The target is a HicA family toxin of a type II toxin-antitoxin system from Methanosarcinaceae: MRYKCREIEHALKKKGFVEIRSHNHKKFYFQNRSGRFPIKTITSHSNPEYSGILLSQLIHQLHLSPEQFHDLIQCPLSKEKLEEIYVSKFSK

The starting binder is an antibody Fv: VH: QVQLQQPGTDLVKPGASVKLSCKASGYIYKYPGFHWVKQRPGQGLEWIGNIFRADGFINQNEKFKNKATLTVDKSSSTAYMHLSSLTSEDSAVYYCAIVFLHDEYWGQGTTLTVSS VL: DIVMTQSQKFMSTSVGDRVSVTCKASQNIDDNLAWYQQKPGQSPKALIYSASKRYSGVPDRFTGSGSGTDFTLTISDVQSEDLTEYFCEQTYKPPYTFGGGTKLEIK

Computed backbone of the complex, before any changes:
Amino acid sequence: MRYKCREIEHALKKKGFVEIRSHNHKKFYFQNRSGRFPIKTITSHSNPEYSGILLSQLIHQLHLSPEQFHDLIQCPLSKEKLEEIYVSKFSK
Amino acid sequence: QVQLQQPGTDLVKPGASVKLSCKASGYIYKYPGFHWVKQRPGQGLEWIGNIFRADGFINQNEKFKNKATLTVDKSSSTAYMHLSSLTSEDSAVYYCAIVFLHDEYWGQGTTLTVSS
Amino acid sequence: DIVMTQSQKFMSTSVGDRVSVTCKASQNIDDNLAWYQQKPGQSPKALIYSASKRYSGVPDRFTGSGSGTDFTLTISDVQSEDLTEYFCEQTYKPPYTFGGGTKLEIK
Repeated sequence: MRYKCREIEHALKKKGFVEIRSHNHKKFYFQNRSGRFPIKTITSHSNPEYSGILLSQLIHQLHLSPEQFHDLIQCPLSKEKLEEIYVSKFSK
Repeated sequence: QVQLQQPGTDLVKPGASVKLSCKASGYIYKYPGFHWVKQRPGQGLEWIGNIFRADGFINQNEKFKNKATLTVDKSSSTAYMHLSSLTSEDSAVYYCAIVFLHDEYWGQGTTLTVSS
Repeated sequence: DIVMTQSQKFMSTSVGDRVSVTCKASQNIDDNLAWYQQKPGQSPKALIYSASKRYSGVPDRFTGSGSGTDFTLTISDVQSEDLTEYFCEQTYKPPYTFGGGTKLEIK
């Protein structure tokens, strides 16, 4: 599986992640009206595409399965469903 | 079955301070934002701010930065709002709320009366 | 701050009618819009989240629509208990802001 960096960044913002930019990096935190979750990842402009090990590390930081990540990028996974996943993983 | 418990009324004198409480029960979610909302009689709703239980992080409406101070007690799942230098403009119903899994839970509100 | 405008403060309707309450945001908020009902002496009751999604237990005669800046709450087959006040709220970013409210009255 291969995804453009901008495609990943766009999907994260649409699905409830807050972006914080630094020089060559963007940090993404999952925070909304419901809560502030211990979920973060980093993207870099030096990586125009993510695949292989870099993609696997990014998916791991998001606490998602590869299938859930695919659905997040391709829009079947709504921001509401993503919140349900994270509440289920981190409420208990 | 989240329930938010607020005292029903409070009567205070101008110039005093008050600390309003919001106790959550039936609560299984450890990362919530406690929201505070003001409503003056016959008027609309004003968002004051929220505080996250997990780390105490605050988002606050700039309009209230010198009026309201938000705190949370993690062990009792109780949020507090301290209002200072009270005037008649602070007379209102103050609601607390939590958003959880596409549900929104509101307390019944505390009616604050600042008597002249 | 994002300003939420409900241009009609009062609207007249009859039981059984269809009525639409409008809300306009001062900037794009995507679908981050909630609708509330408030009866006198009660706390607000959330009806709609994400512009068009109904909270559990909300009758299906309440429908939300719109995205970007223009939003609508439509009540079909108006019931007598629906003749009360409605607020929109942008849920896009702090400070979260409410519309001024629209009160539905009997015609």

Heavy- and light-chain residues carry the prefixes H: and L:, target residues carry none, and numbering is sequential along each chain. All structures and effects on binding are computed predictions, with no measurement behind them.

The site centres on the target loop from Q31 to P38. Its R33 lies between the antibody chains, forming salt bridges with H:E104 and L:E89 and hydrogen bonds with H:H35 and L:Y36. Nearby helices present the charged K14, K79, E80 and E84 and the hydrophobic V87 and F90. Each variant is compared with the baseline, the best design so far.

The first variant combines H:Y29M in CDR-H1, where tyrosine rests against F37, with H:D55S in CDR-H2, where aspartate pairs with R36. It is far less likely to bind, by the model, and has no reliable pose. Losing either the ring or the charge could be responsible.

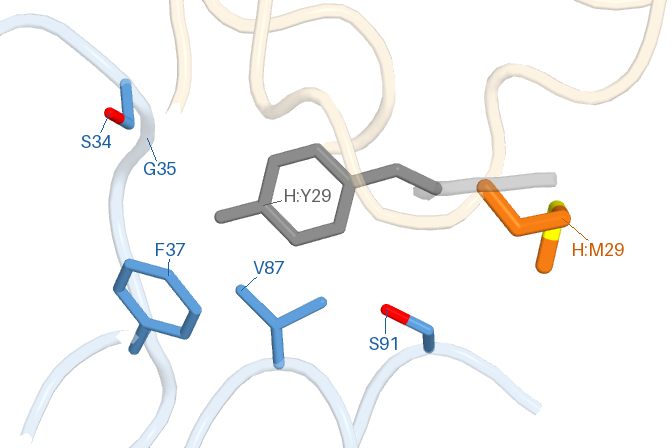
H:Y29M overlaid on the baseline pose near F37 and V87, with the old side chain gray, the new one orange and target residues blue. Here and below, any dashes link polar atoms that lie close in one sampled model; the text follows the consensus of the predictions, so the two can differ.

H:F57Y in CDR-H2 and L:Y96L in CDR-L3 alter rings that lie against R36 and R33, respectively. The modelled interaction gets much weaker. No dependable structure emerges, though leucine plausibly lacks the flat face that suits an arginine.

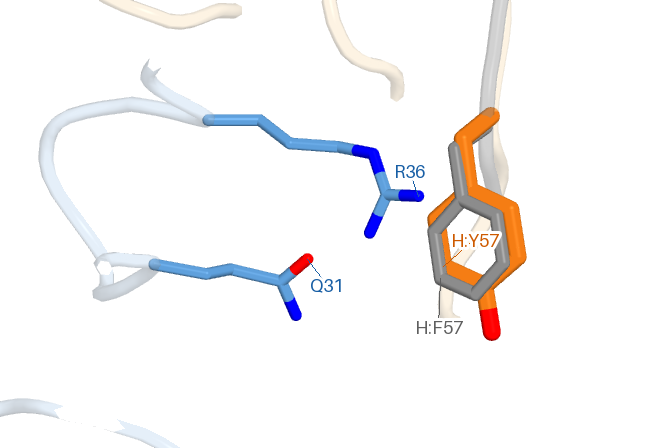
H:F57Y overlaid on the baseline pose near Q31 and R36.

In CDR-L1, L:D30P replaces an aspartate that forms a salt bridge with K14. Binding becomes less likely, by the model. Proline makes no lasting target contact, so the lost charge pair or a constrained backbone may be the cost.

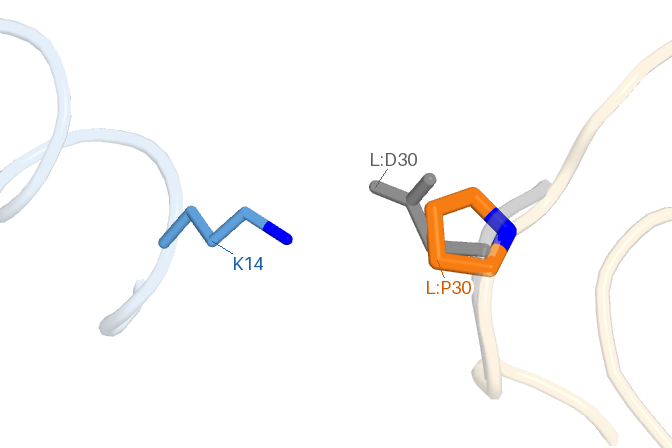
L:D30P with K14.

In the same loop, L:N32D puts an acid in place of an amide hydrogen-bonded to K79. The modelled interaction weakens. An acid beside lysine looks attractive, and the pose is too uncertain to explain the result, but a third consecutive aspartate may concentrate too much charge.

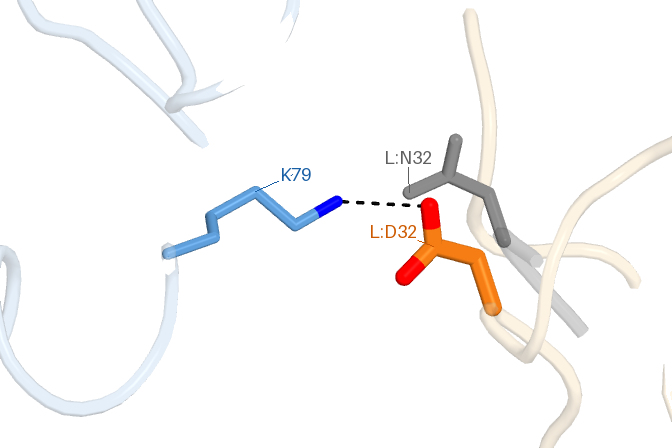
L:N32D with K79.

H:F57T and L:Y96D exchange the rings against R36 and R33 for small polar groups. By the model, this variant is far less likely to bind, and it cannot be placed reliably. An added acid apparently does not compensate for losing both aromatic surfaces.

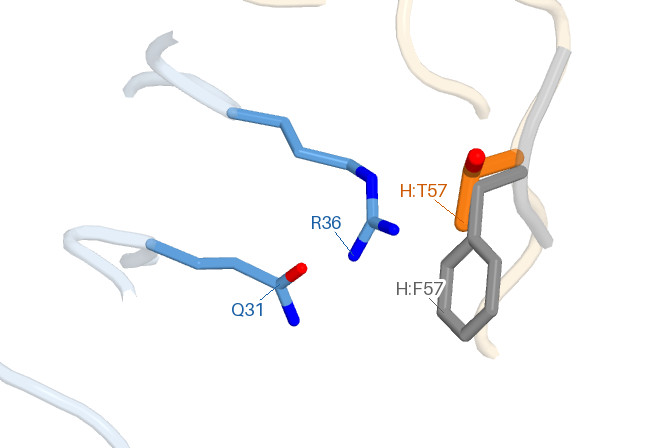
H:F57T overlaid on the baseline pose near Q31 and R36.

H:Y29F removes a hydroxyl from the ring touching F37, while H:F52Y adds one to the CDR-H2 ring lying across Q31, G35 and R36. The modelled interaction gets stronger, and this variant becomes the baseline. Both rings keep their partners, and H:Y52 gains a hydrogen bond to the N32 backbone. That bond is a plausible cause, although H:F29 may also contribute.

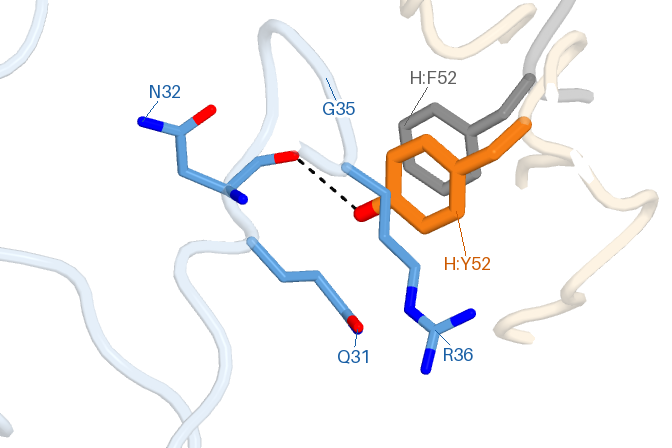
H:F52Y with Q31, N32, G35 and R36.

Next, H:D55N neutralises the salt-bridge partner of R36, and H:F100Y adds a hydroxyl to the CDR-H3 ring against V87. The pair is less likely to bind, by the model. H:Y100 still meets V87, whereas H:N55 only grazes R36, which suggests the missing charge as the cause.

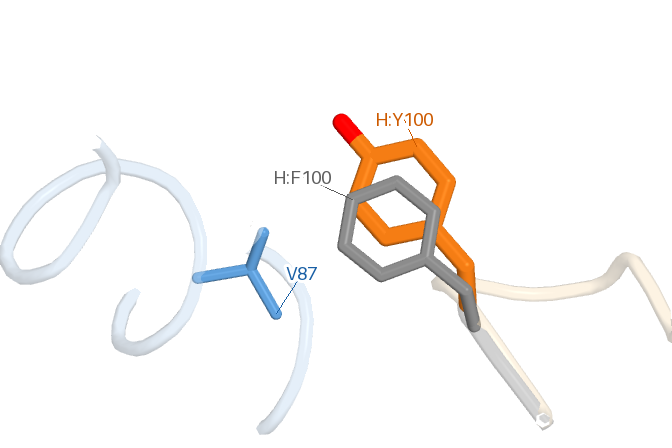
H:F100Y with V87.

H:Y31H changes a CDR-H1 residue that contacts R36, P38 and F90 and shares a backbone hydrogen bond with R36. It comes with L:T91D, at a CDR-L3 threonine touching R33. The modelled interaction becomes much weaker, leaving no trustworthy pose. The smaller ring may cover less surface, or another acid may be poorly tolerated where two glutamates already serve R33.

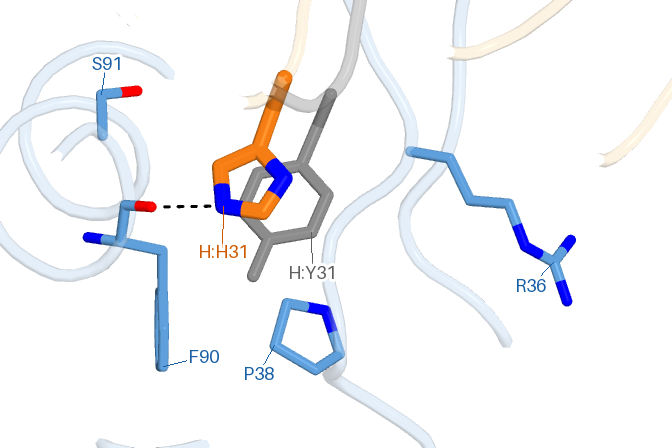
H:Y31H with R36, P38, F90 and S91.

H:V99I enlarges a CDR-H3 side chain against R33 and S34, and L:K53A removes the CDR-L2 lysine paired with E80. The model makes binding less likely. Isoleucine keeps the same partners, but alanine has no stable contact, and the bridge from L:D30 to K14 also disappears. The lost charge pairs may matter more than the added bulk.

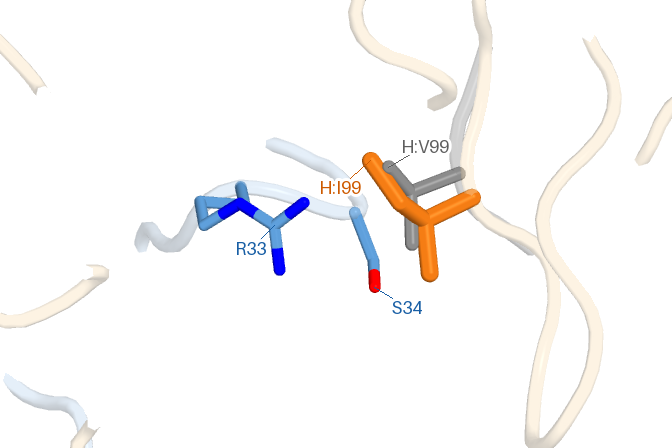
H:V99I with R33 and S34.

H:I28V shortens a CDR-H1 residue with no persistent target contact. The modelled interaction is essentially unchanged, and the baseline stands. Valine likewise stays clear of the target. The L:D30 bridge to K14 is lost here too, so its absence alone need not be costly.

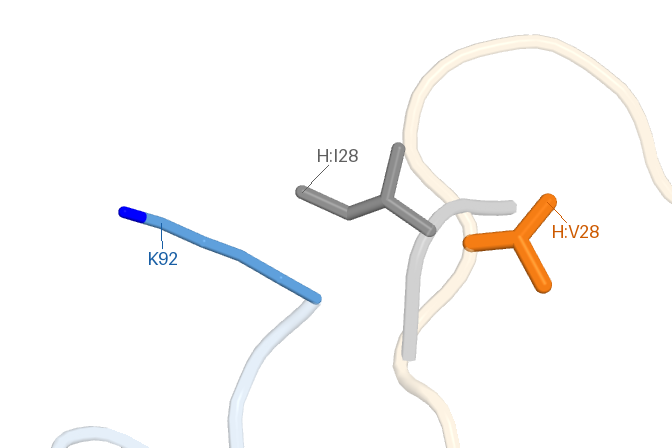
H:I28V with K92.

H:Y31R replaces the ring against R36, P38 and F90, while H:D55S removes the acid paired with R36. This variant is less likely to bind, by the model. H:R31 still meets P38 and F90 and hydrogen-bonds to the F90 backbone, but loses the backbone bond to R36, which H:S55 scarcely reaches. Both replacements appear to loosen the hold on R36.

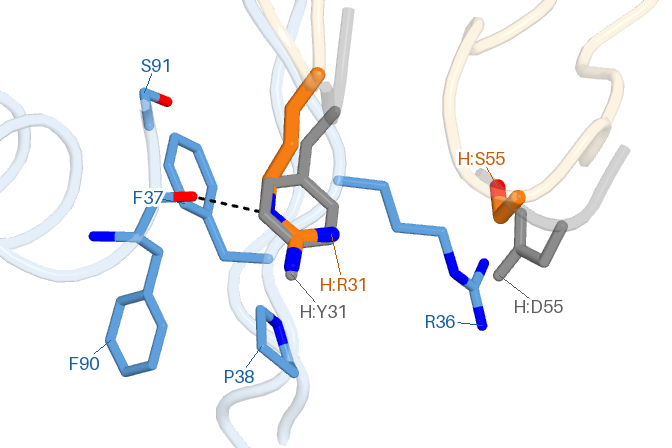
H:Y31R and H:D55S with R36, F37, P38 and F90.

H:V99P places proline where valine contacts R33 and S34. The modelled interaction strengthens, and the replacement is carried forward. Proline touches the same residues, and L:K53 loses its salt bridge to E80, so the contacts do not explain the gain. Proline may hold the base of CDR-H3 in a suitable shape.

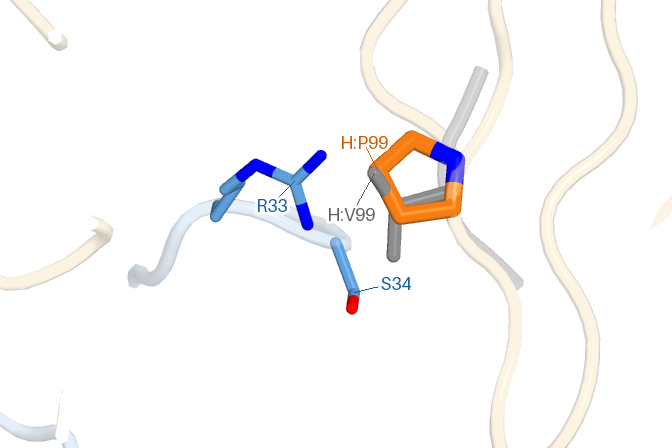
H:V99P with R33 and S34.

In CDR-H1, H:P32A replaces a proline that skims S34 and G35, and H:G33A a glycine whose backbone hydrogen-bonds to that of S34. The result is more likely to bind, by the model, and both alanines enter the baseline. Their contacts are unchanged, while H:D55 lies less snugly against R36 but keeps its salt bridge. With no new contact to account for the gain, altered backbone preferences are one possibility.

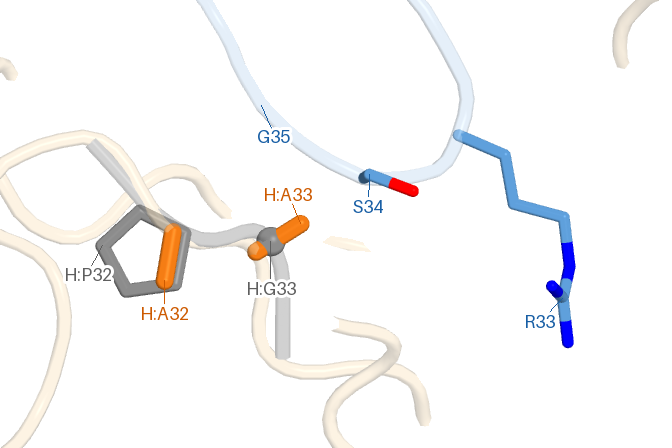
H:P32A and H:G33A with R33, S34 and G35.

H:N59Y enlarges a CDR-H2 residue at the fringe of Q31, and L:Y96W replaces a tyrosine that now both flanks R33 and hydrogen-bonds to its backbone. Binding is about as likely as before, by the model, so neither is kept. H:Y59 hydrogen-bonds to Q31, L:W96 meets N32 and R33, and H:D55 settles against R36 again. These gains may be offset by the loss of the tyrosine's backbone bond and of the contact between H:Y52 and Q31.

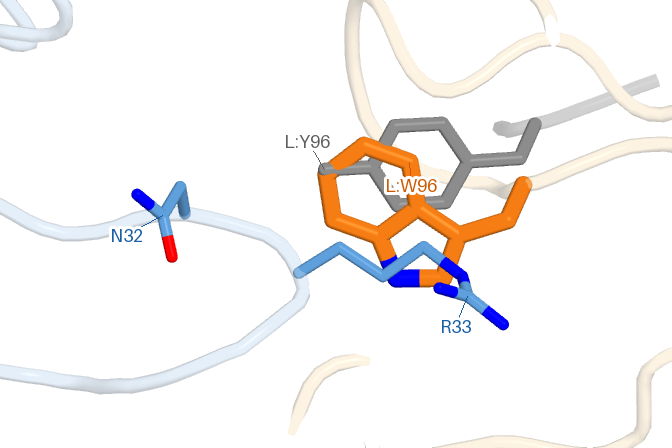
L:Y96W with N32 and R33.

H:P99L replaces the proline against R33 and S34, while L:D31E lengthens a CDR-L1 acid that pairs with K79 but sits near the like-charged E80. The modelled interaction gets weaker. L:E31 loses K79 and only brushes K14, and H:L99 retains just R33. H:F100 moves from V87 to S34, and H:L101 from E84 and V87 to K79 and E80. Either this shift of CDR-H3 or the lost bridge could explain the decline.

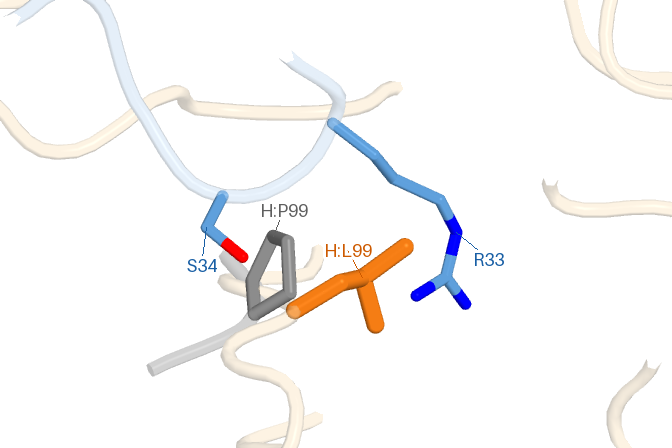
H:P99L with R33 and S34.

H:F29Y and H:Y52F restore two starting residues. In the baseline, H:F29 touches F37 and V87, and H:Y52 spans Q31, G35 and R36 while bonding to the N32 backbone. The reversal is less likely to bind, by the model. The ring contacts persist but the hydrogen bond disappears, which supports a role for it without separating the two replacements.

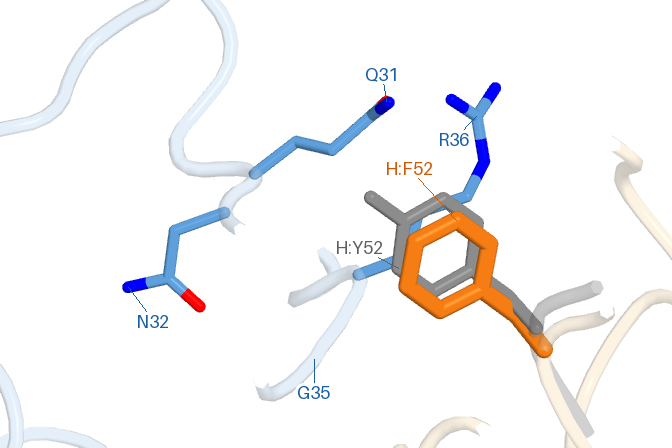
H:Y52F with Q31, N32, G35 and R36.

The best design carries H:Y29F, H:P32A, H:G33A, H:F52Y and H:V99P with an unchanged light chain, and is far more likely to bind than the start, by the model. Its sequence is: VH: QVQLQQPGTDLVKPGASVKLSCKASGYIFKYAAFHWVKQRPGQGLEWIGNIYRADGFINQNEKFKNKATLTVDKSSSTAYMHLSSLTSEDSAVYYCAIPFLHDEYWGQGTTLTVSS VL: DIVMTQSQKFMSTSVGDRVSVTCKASQNIDDNLAWYQQKPGQSPKALIYSASKRYSGVPDRFTGSGSGTDFTLTISDVQSEDLTEYFCEQTYKPPYTFGGGTKLEIK

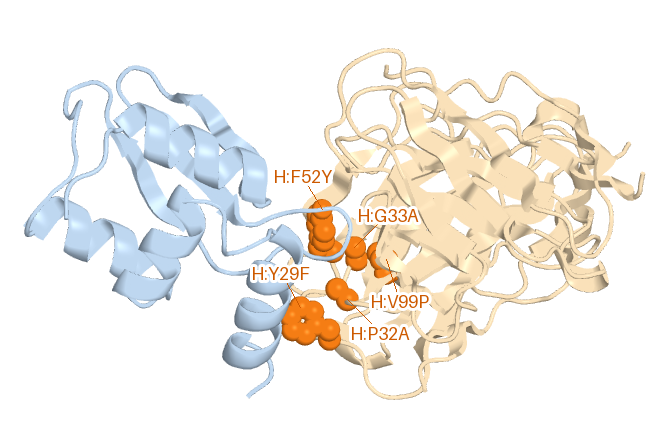
The final complex, with the target pale blue, the binder pale orange and side chains that differ from the start as orange spheres.

Against this target, the predictions favor surrounding both loop arginines with acids and aromatic rings. R33 is held by H:E104, L:E89, H:H35, L:Y36, L:T91 and a ring at L:96, and R36 by H:D55, H:Y31, H:Y52 and H:F57. Hydrogen bonds to the target backbone at N32, R33, S34 and R36 complete the hold on the loop. Beside it, H:F29, H:Y31, H:F100 and H:L101 cover the hydrophobic F37, P38, V87 and F90, while aspartates at L:30 and L:31 meet K14 and K79.

The favored changes are modest ones that preserve this arrangement: phenylalanine at H:29 together with tyrosine at H:52, paired alanines at H:32 and H:33, and proline at H:99. Although most of the evidence comes from paired replacements, the predictions argue against removing interface rings, neutralising H:D55, placing larger aliphatic side chains at H:99, or adding acids at L:32, L:91 or L:96 merely because a positive target residue is close.